Biochemist: What surface does the nanobody cover on this ketosteroid isomerase-like protein from Micrococcales?
The target sequence is MNTINDTLTTWADAERRCDAATTDELLTEDFLGIGPVGFQLPKGAWLQRLTDAQLHYEELSLTDVSTREYSDSALAVARLNTRGSARGNPLPTTRSTFHLVRVNDEWRIAGIQHGFIAGAPGSPVPAP
The starting nanobody is EVQLVESGGGLVQAGGSLRLSCVASGITSLSFPLAWYRQPPGNERDWVATIVFSYTQYADSVKGRFTVSRDNAKNTLYLQMNSLEPEDTATYYCWDLMLMIWGQGTLVTVSS

Modelled complex:
Amino acid sequence: MNTINDTLTTWADAERRCDAATTDELLTEDFLGIGPVGFQLPKGAWLQRLTDAQLHYEELSLTDVSTREYSDSALAVARLNTRGSARGNPLPTTRSTFHLVRVNDEWRIAGIQHGFIAGAPGSPVPAP
Amino acid sequence: EVQLVESGGGLVQAGGSLRLSCVASGITSLSFPLAWYRQPPGNERDWVATIVFSYTQYADSVKGRFTVSRDNAKNTLYLQMNSLEPEDTATYYCWDLMLMIWGQGTLVTVSS
């Protein structure tokens, strides 16, 4: 039986490797991803960005992970540290929220939302 | 260095149609999340439509009348606007969500 942290760790490794097949297994069928400027991607489009050779990660890690569990649902918040590019442009480090649900005794991700951190690498929001 | 250039705006009568274009230069291809915004006179910019790969989303005010599309070979984003209303009068901007850059805008005026 996996834990919430097992799911997050597997997700981070799959994202770093652009592994759409593993990511597909981690997401619910009604998954919704929200980028740091507010665009919304359903599961199919979220996965398609990983199979596009334009997304490259040199490093990707989750730090400052905070998890709250509510029976068969959970909320995790982390700093998503990246070094990499999309279409040749640097990717931002974000504060990211993960919504998880337990399905058949496994934690799956139902939603991801990224937000800019003022002053962080790749953020368009200047440091205060 | 990277520029987005909108075109296709103009004066049109209510019920008419226009097709706006946005061409990118200084990059090999437009990024995945592209959007159209519009700024009515004296107002803030409002979201109109987004396209990510094959997925499209529209503001409620334009659903069924506007269609966003892209031509990757021409590195061009389009907005087909049909059944135009005076309330659609605005400067229309394309926005590259990953690069966080705007174009200069193209003015659409819809007369009654």

Structural biologist: It covers a patch of strands, loops and helix, where the target's hydrophobic V37, F39 and L41 sit alongside polar Q48, R87 and N89. Numbering runs sequentially along each chain, with no antibody scheme. All structures and binding effects here come from computation rather than experiment.

Biochemist: What does L to R at position 99, in CDR3, do?

Structural biologist: It is predicted to strengthen binding. Leucine only rested against the target's N89, whereas arginine hydrogen-bonds to it, plausibly a better match for an amide. The pose also shifts: the binder's Y55 reaches the target's L41, and its S29 bonds to the backbone of the target's R87. This mutant becomes the baseline.

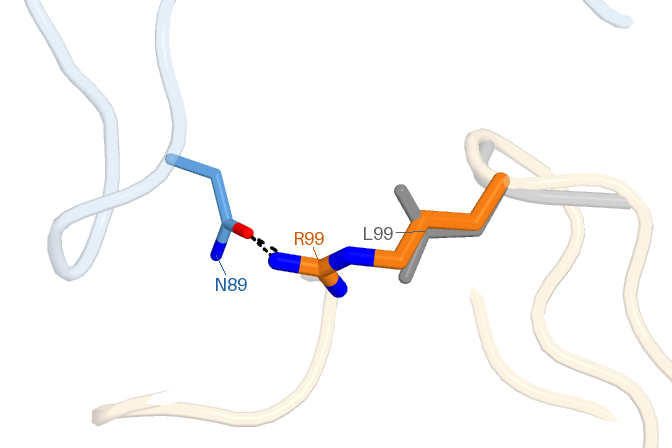
L to R at position 99 near the target's N89, with the old binder overlaid on the new pose, the old side chain gray, the new orange and target residues blue. Each close-up shows one of several predicted models, with close polar atoms joined by dashes; the discussion ignores those that don't recur across predictions.

Biochemist: And S to N at position 29 with F to Y at position 32, in CDR1?

Structural biologist: The pair is predicted to strengthen binding. Asparagine keeps the hydrogen bond to the target's R87 backbone and adds one from its own backbone to the target's N89. Phenylalanine had been grazing the target's R87 and L91, while tyrosine settles against F39, A86 and L91. Either substitution could be responsible, and both join the baseline.

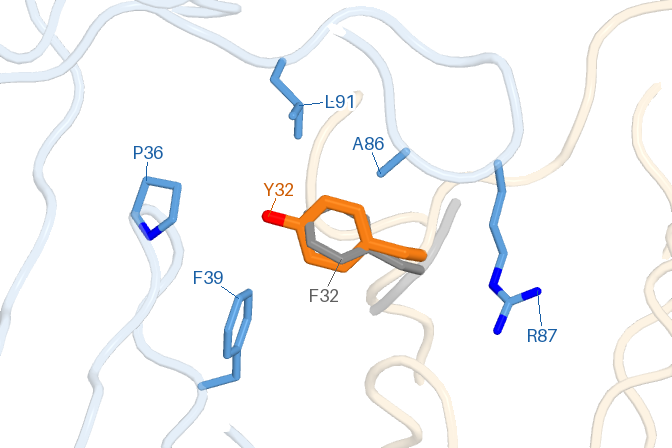
F to Y at position 32, with the target's F39, A86 and L91.

Biochemist: How about S to D at position 31, V to A at 52, S to G at 54 and M to D at 100?

Structural biologist: They are predicted to weaken binding sharply, leaving no reliable pose. In the baseline, valine touches the target's F39 and L41, serine 54 bonds to its Q48, and methionine meets its F116. Trimming side chains and placing charge by an aromatic ring could both hurt.

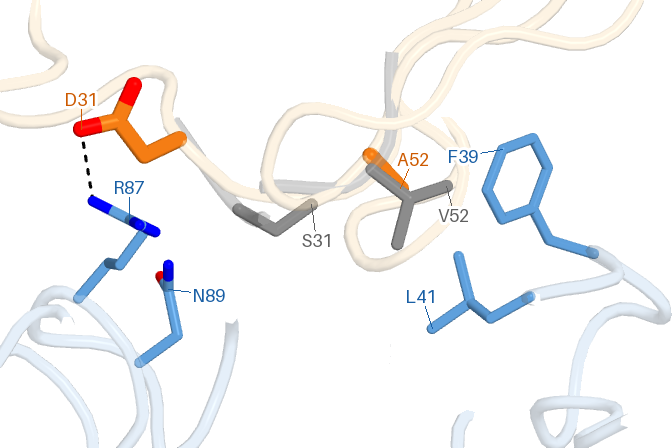
V to A at position 52 and S to D at 31, near the target's F39, L41 and N89.

Biochemist: What about N to K at position 29 and L to K at 97?

Structural biologist: This mutant is predicted to weaken binding greatly. Lysine 29 merely brushes the target's R87, G88 and N89, losing asparagine's hydrogen bonds and bringing positive charge near an arginine. Lysine 97 still touches the target's V37, but the binder's neighbouring M98 leaves the target's P36 and P92.

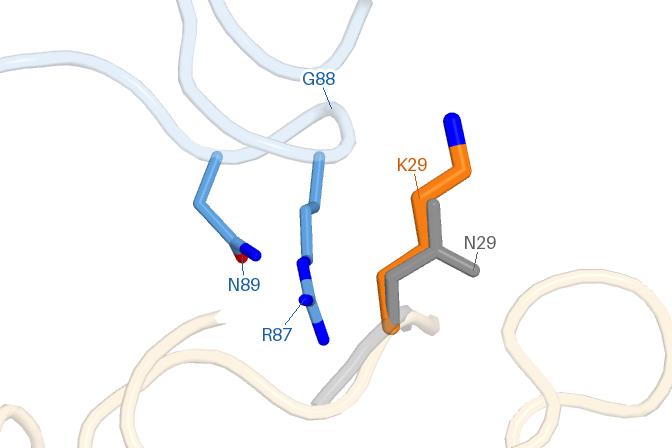
N to K at position 29, beside the target's R87, G88 and N89.

Biochemist: Take Y to D at position 32, F to I at 53, Y to F at 55 and R to F at 99.

Structural biologist: Together they are predicted to weaken binding severely, and the pose becomes uncertain. Gone are the rings that lay on the target's F39, A86 and L91 and on its R49, along with the arginine that bonded to its N89. No single substitution can be blamed.

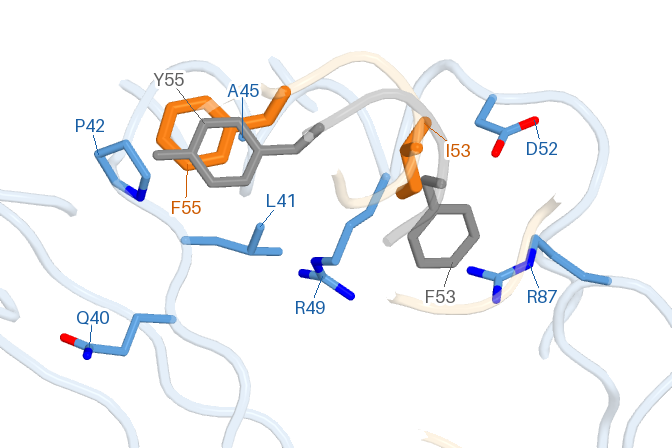
Y to F at position 55 and F to I at 53, near the target's L41, P42 and R49.

Biochemist: And N to Y at position 29, V to S at 52, S to I at 54 and M to F at 100?

Structural biologist: That set is predicted to weaken binding drastically, with no dependable placement. It puts a polar group where valine met the target's F39 and L41, and a greasy one where serine bonded to its Q48, so mismatched polarity may contribute.

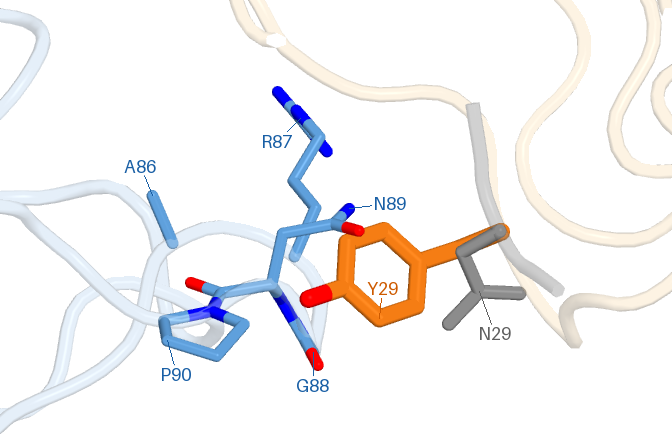
N to Y at position 29, overlaid on the baseline pose near the target's R87 and N89.

Biochemist: What comes of V to I at position 52 with L to K at 97?

Structural biologist: They are predicted to weaken binding. Isoleucine keeps valine's contacts with the target's F39 and L41, and lysine even adds a hydrogen bond to its V37 backbone. However, the binder's N29 loses its bond to the target's N89, and the binder's M98 leaves the target's P36 and P92. Those losses seem to outweigh the gain.

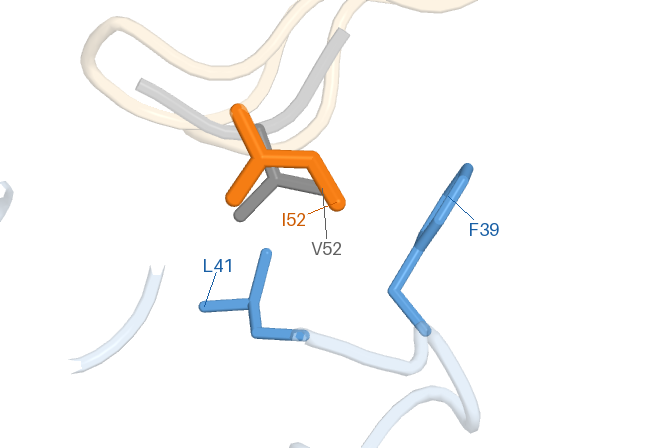
V to I at position 52, with the target's F39 and L41.

Biochemist: What if we take V to Y at position 52, in CDR2?

Structural biologist: It is predicted to weaken binding considerably. Tyrosine retains the target's F39 and L41 and reaches its R49, but the binder's Y32, F53 and N29 lose contacts with the target's F39, A86 and N89, respectively. The ring probably takes too much room and displaces its neighbours.

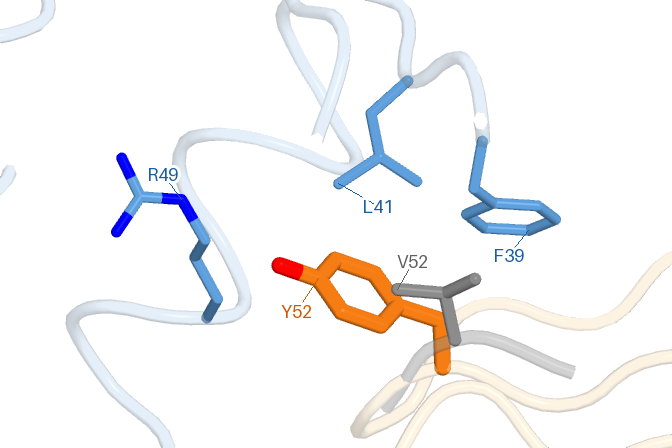
V to Y at position 52, with the target's F39, L41 and R49.

Biochemist: And L to K at position 97 alone?

Structural biologist: By itself it is predicted to weaken binding. Lysine's hydrocarbon stem can lie on the target's V37 as leucine did, but the binder's P33 now touches V37 too, and the binder's N29 loses its bond to the target's N89. That suggests CDR1 is nudged out of place. The larger loss when lysine also occupied position 29 points to a separate cost there.

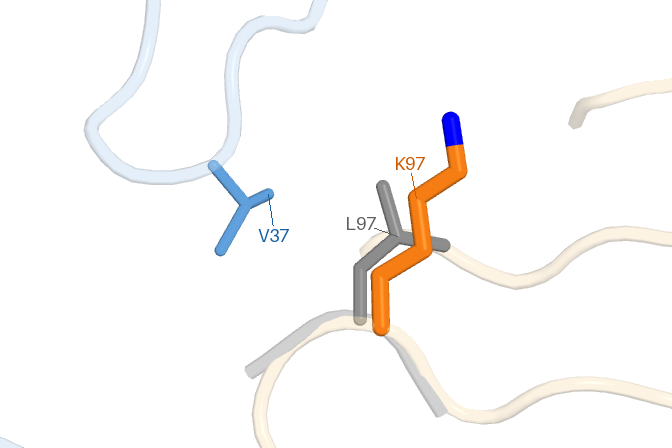
L to K at position 97, beside the target's V37.

Biochemist: Consider Y to H at position 32, S to G at 54, Q to E at 57 and R to K at 99.

Structural biologist: These are predicted to weaken binding by a wide margin. Glutamate gains a hydrogen bond to the target's Q40, but histidine, glycine and lysine find no lasting partner. That forfeits packing around the target's F39 and bonds to its Q48 and N89. In this mutant, keeping a positive charge at 99 does not preserve arginine's contact.

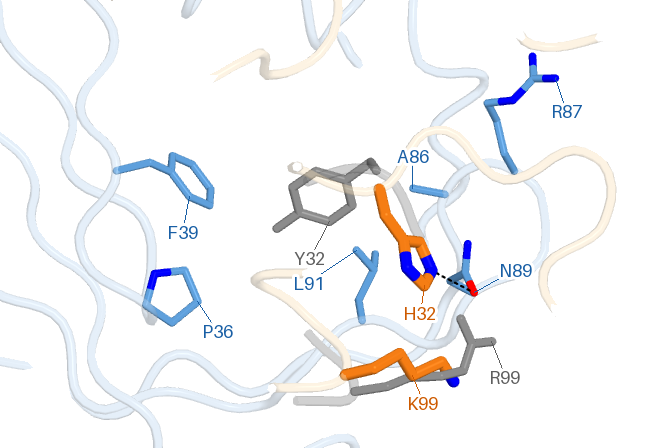
Y to H at position 32 and R to K at 99, near the target's F39, L91 and N89.

Biochemist: How do N to R at position 29, F to R at 53, S to G at 54 and L to M at 97 fare?

Structural biologist: They are predicted to weaken binding heavily, and no convincing pose emerges. The arginines replace residues that touched the target's R87 and R49, so charge repulsion is plausible, while glycine cannot make serine's side-chain bond to the target's Q48.

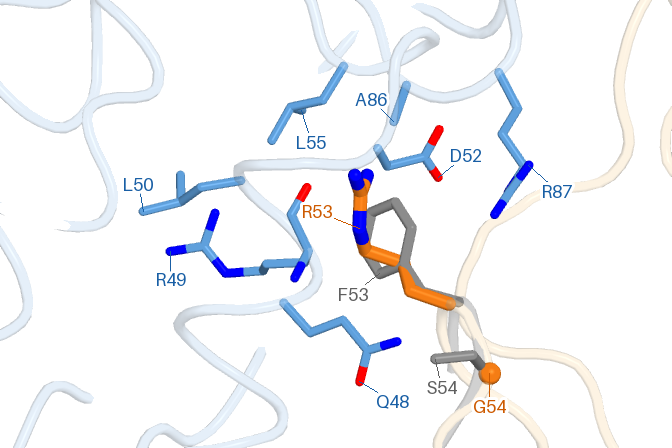
F to R at position 53 and S to G at 54, overlaid on the baseline pose near the target's Q48 and R49.

Biochemist: What about F to W at position 53 and L to F at 97?

Structural biologist: The larger side chains are predicted to weaken binding. Tryptophan keeps the target's R49 and A86 and adds its D52 and L55, while phenylalanine stays on its V37. The contacts do not explain the loss.

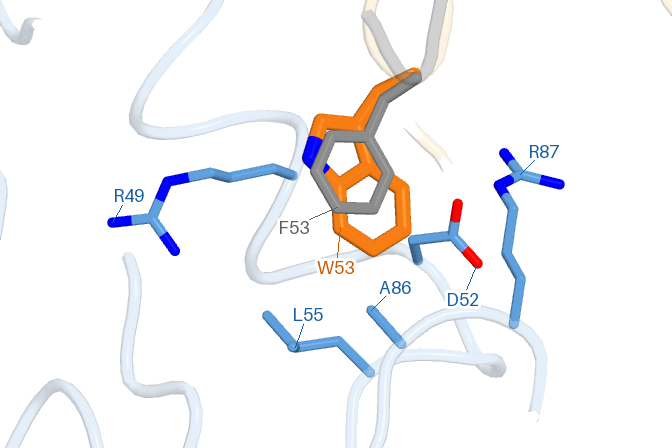
F to W at position 53, with the target's R49, D52, L55 and A86.

Biochemist: And V to I at position 52 alone?

Structural biologist: It is predicted to leave binding essentially unchanged. Both branched side chains meet the target's F39 and L41, so an extra carbon appears to fit where tyrosine's ring did not. The baseline keeps valine.

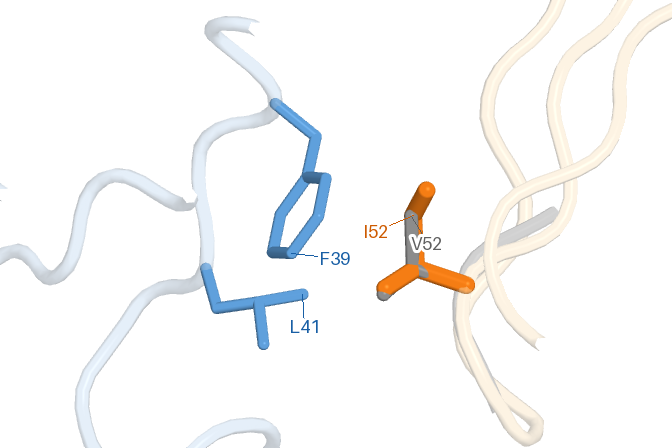
V to I at position 52, beside the target's F39 and L41.

Biochemist: Then take P to A at position 33, L to A at 34, V to I at 52 and L to K at 97.

Structural biologist: This combination is predicted to strengthen binding. The substituted positions keep their partners: 33 meets the target's F39, 52 its F39 and L41, and 97 its V37, while 34 has no steady contact. Elsewhere, the binder's Y32 gains the target's R87, and its F53 gains the target's L55.

Isoleucine and lysine without the alanines were unfavorable, so one or both alanines make the difference, perhaps by letting CDR1 settle differently. All four substitutions enter the baseline.

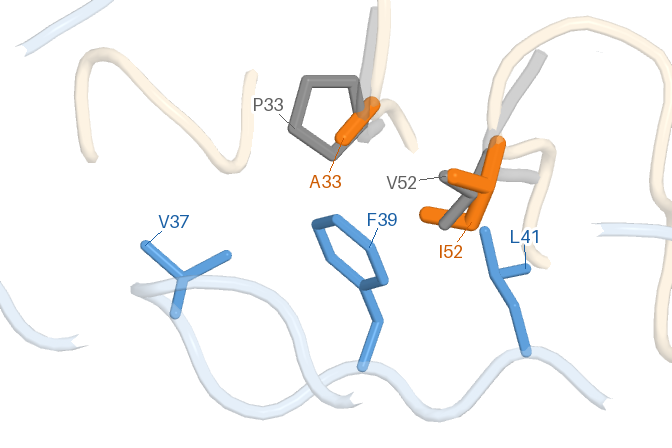
V to I at position 52 and P to A at 33, with the target's V37, F39 and L41.

Biochemist: What follows from T to R at position 28, N to M at 29, Y to H at 32 and S to R at 54?

Structural biologist: They are predicted to weaken binding markedly, with the pose left in doubt. They replace the asparagine bonded to the target's R87 and N89, the tyrosine spanning its F39 to L91, and the serine bonded to its Q48. Their separate costs are unknown.

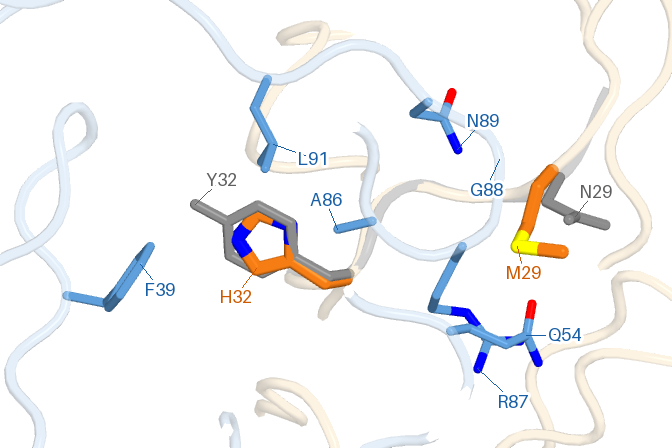
Y to H at position 32 and N to M at 29, overlaid on the baseline pose near the target's F39, R87 and N89.

Biochemist: And Y to V at position 32, I to V at 52, F to Y at 53 and M to R at 98?

Structural biologist: This mutant is predicted to weaken binding. Valine 32 loses the target's F39 and L91, though valine 52 keeps its partners. Tyrosine 53 holds the target's R49 but trades D52, L55 and A86 for Q54. Arginine bonds to the target's P90 and G122 backbones, abandoning methionine's contacts with P36, V37, P92 and F116. The new bonds apparently cannot repay the lost packing.

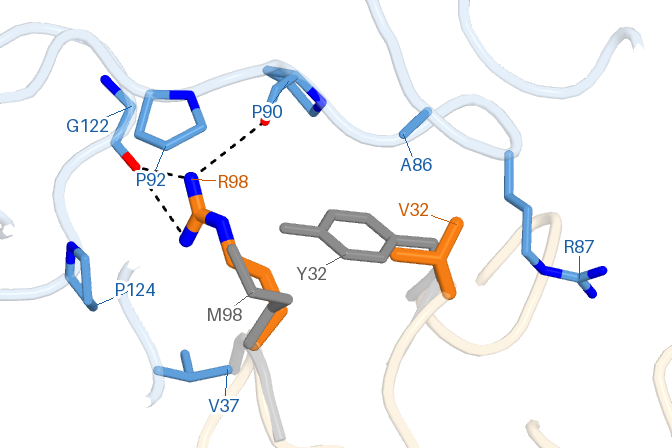
M to R at position 98 and Y to V at 32, near the target's A86, R87, P90 and G122.

Biochemist: What does Y to I at position 55 do?

Structural biologist: It is predicted to weaken binding. Tyrosine covered the target's L41, P42 and A45, whereas isoleucine meets its A45 and Q48. The binder's S54 switches its bond from the target's Q48 to D52, and the binder's Y32 loses the target's L91. A broad ring seems to seat CDR2 better than a branched chain.

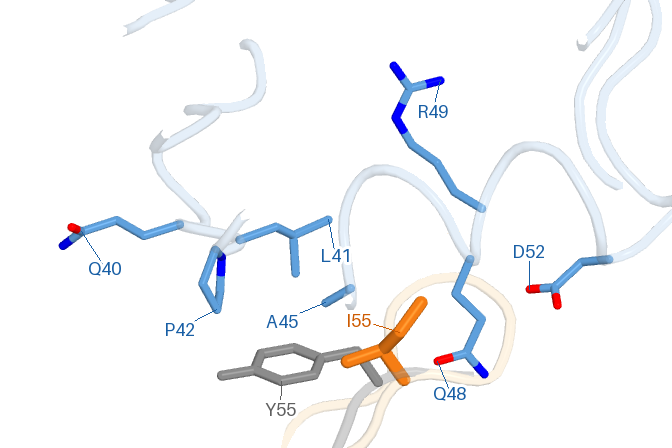
Y to I at position 55, with the target's L41, P42, A45 and Q48.

Biochemist: And Y to K at position 55?

Structural biologist: Lysine is predicted to weaken binding steeply, and no trustworthy pose remains. A flexible, charged chain is probably a poor cover for the target's nonpolar L41, P42 and A45, which would explain why it fares worse than isoleucine.

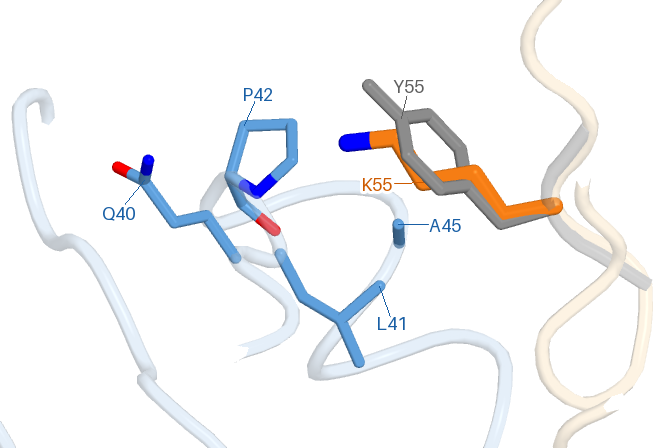
Y to K at position 55, overlaid on the baseline pose near the target's L41, P42 and A45.

Biochemist: What about M to L at position 98?

Structural biologist: That substitution is predicted to weaken binding. Methionine reaches the target's P36, V37, P92 and F116, but leucine keeps only V37. Both are hydrophobic, so methionine's longer, unbranched shape probably matters.

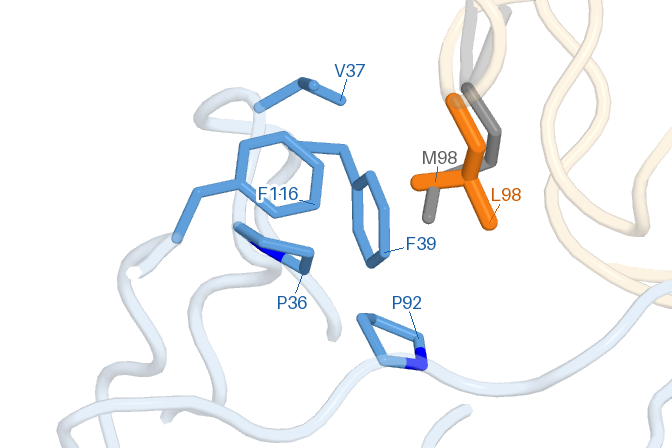
M to L at position 98, with the target's P36, V37, P92 and F116.

Biochemist: Which design comes out best overall?

Structural biologist: The baseline carrying N29, Y32, A33, A34, I52, K97 and R99. It is predicted to bind far more strongly than the starting nanobody, with a confidently modelled interface.
Its sequence is EVQLVESGGGLVQAGGSLRLSCVASGITNLSYAAAWYRQPPGNERDWVATIIFSYTQYADSVKGRFTVSRDNAKNTLYLQMNSLEPEDTATYYCWDKMRMIWGQGTLVTVSS

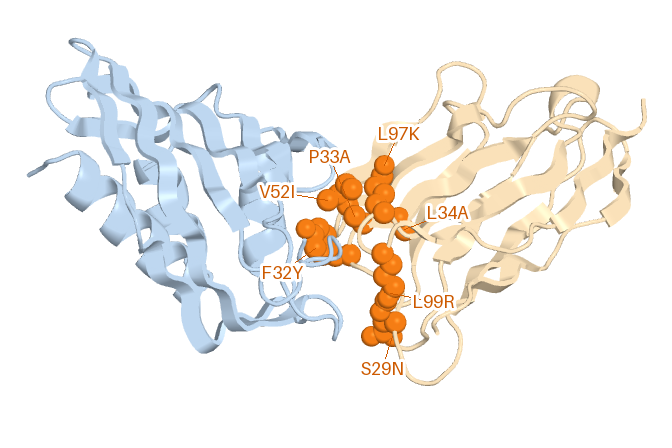
The final complex, with the target pale blue, the binder pale orange and side chains that differ from the start as orange spheres.

Biochemist: So what does this target want from a binder?

Structural biologist: The predictions favor well-fitted nonpolar packing bordered by hydrogen bonds. On the binder, that means tyrosine at 55 over the target's L41, P42 and A45, valine or isoleucine at 52 against its F39 and L41, and methionine at 98 reaching its P36, V37, P92 and F116. Arginine at 99 bonds to the target's N89.

The binder's aromatic Y32 and F53, and its small polar N29 and S54, also carry the interface, though they were only varied alongside other substitutions. Lysine at 97 is favored only in the mutant with alanines at 33 and 34.

The predictions argue against a bulky ring at 52, losing the ring at 55, shortening the reach of 98, and probably positive charge at 29. They also warn against a new contact that costs neighbouring residues theirs.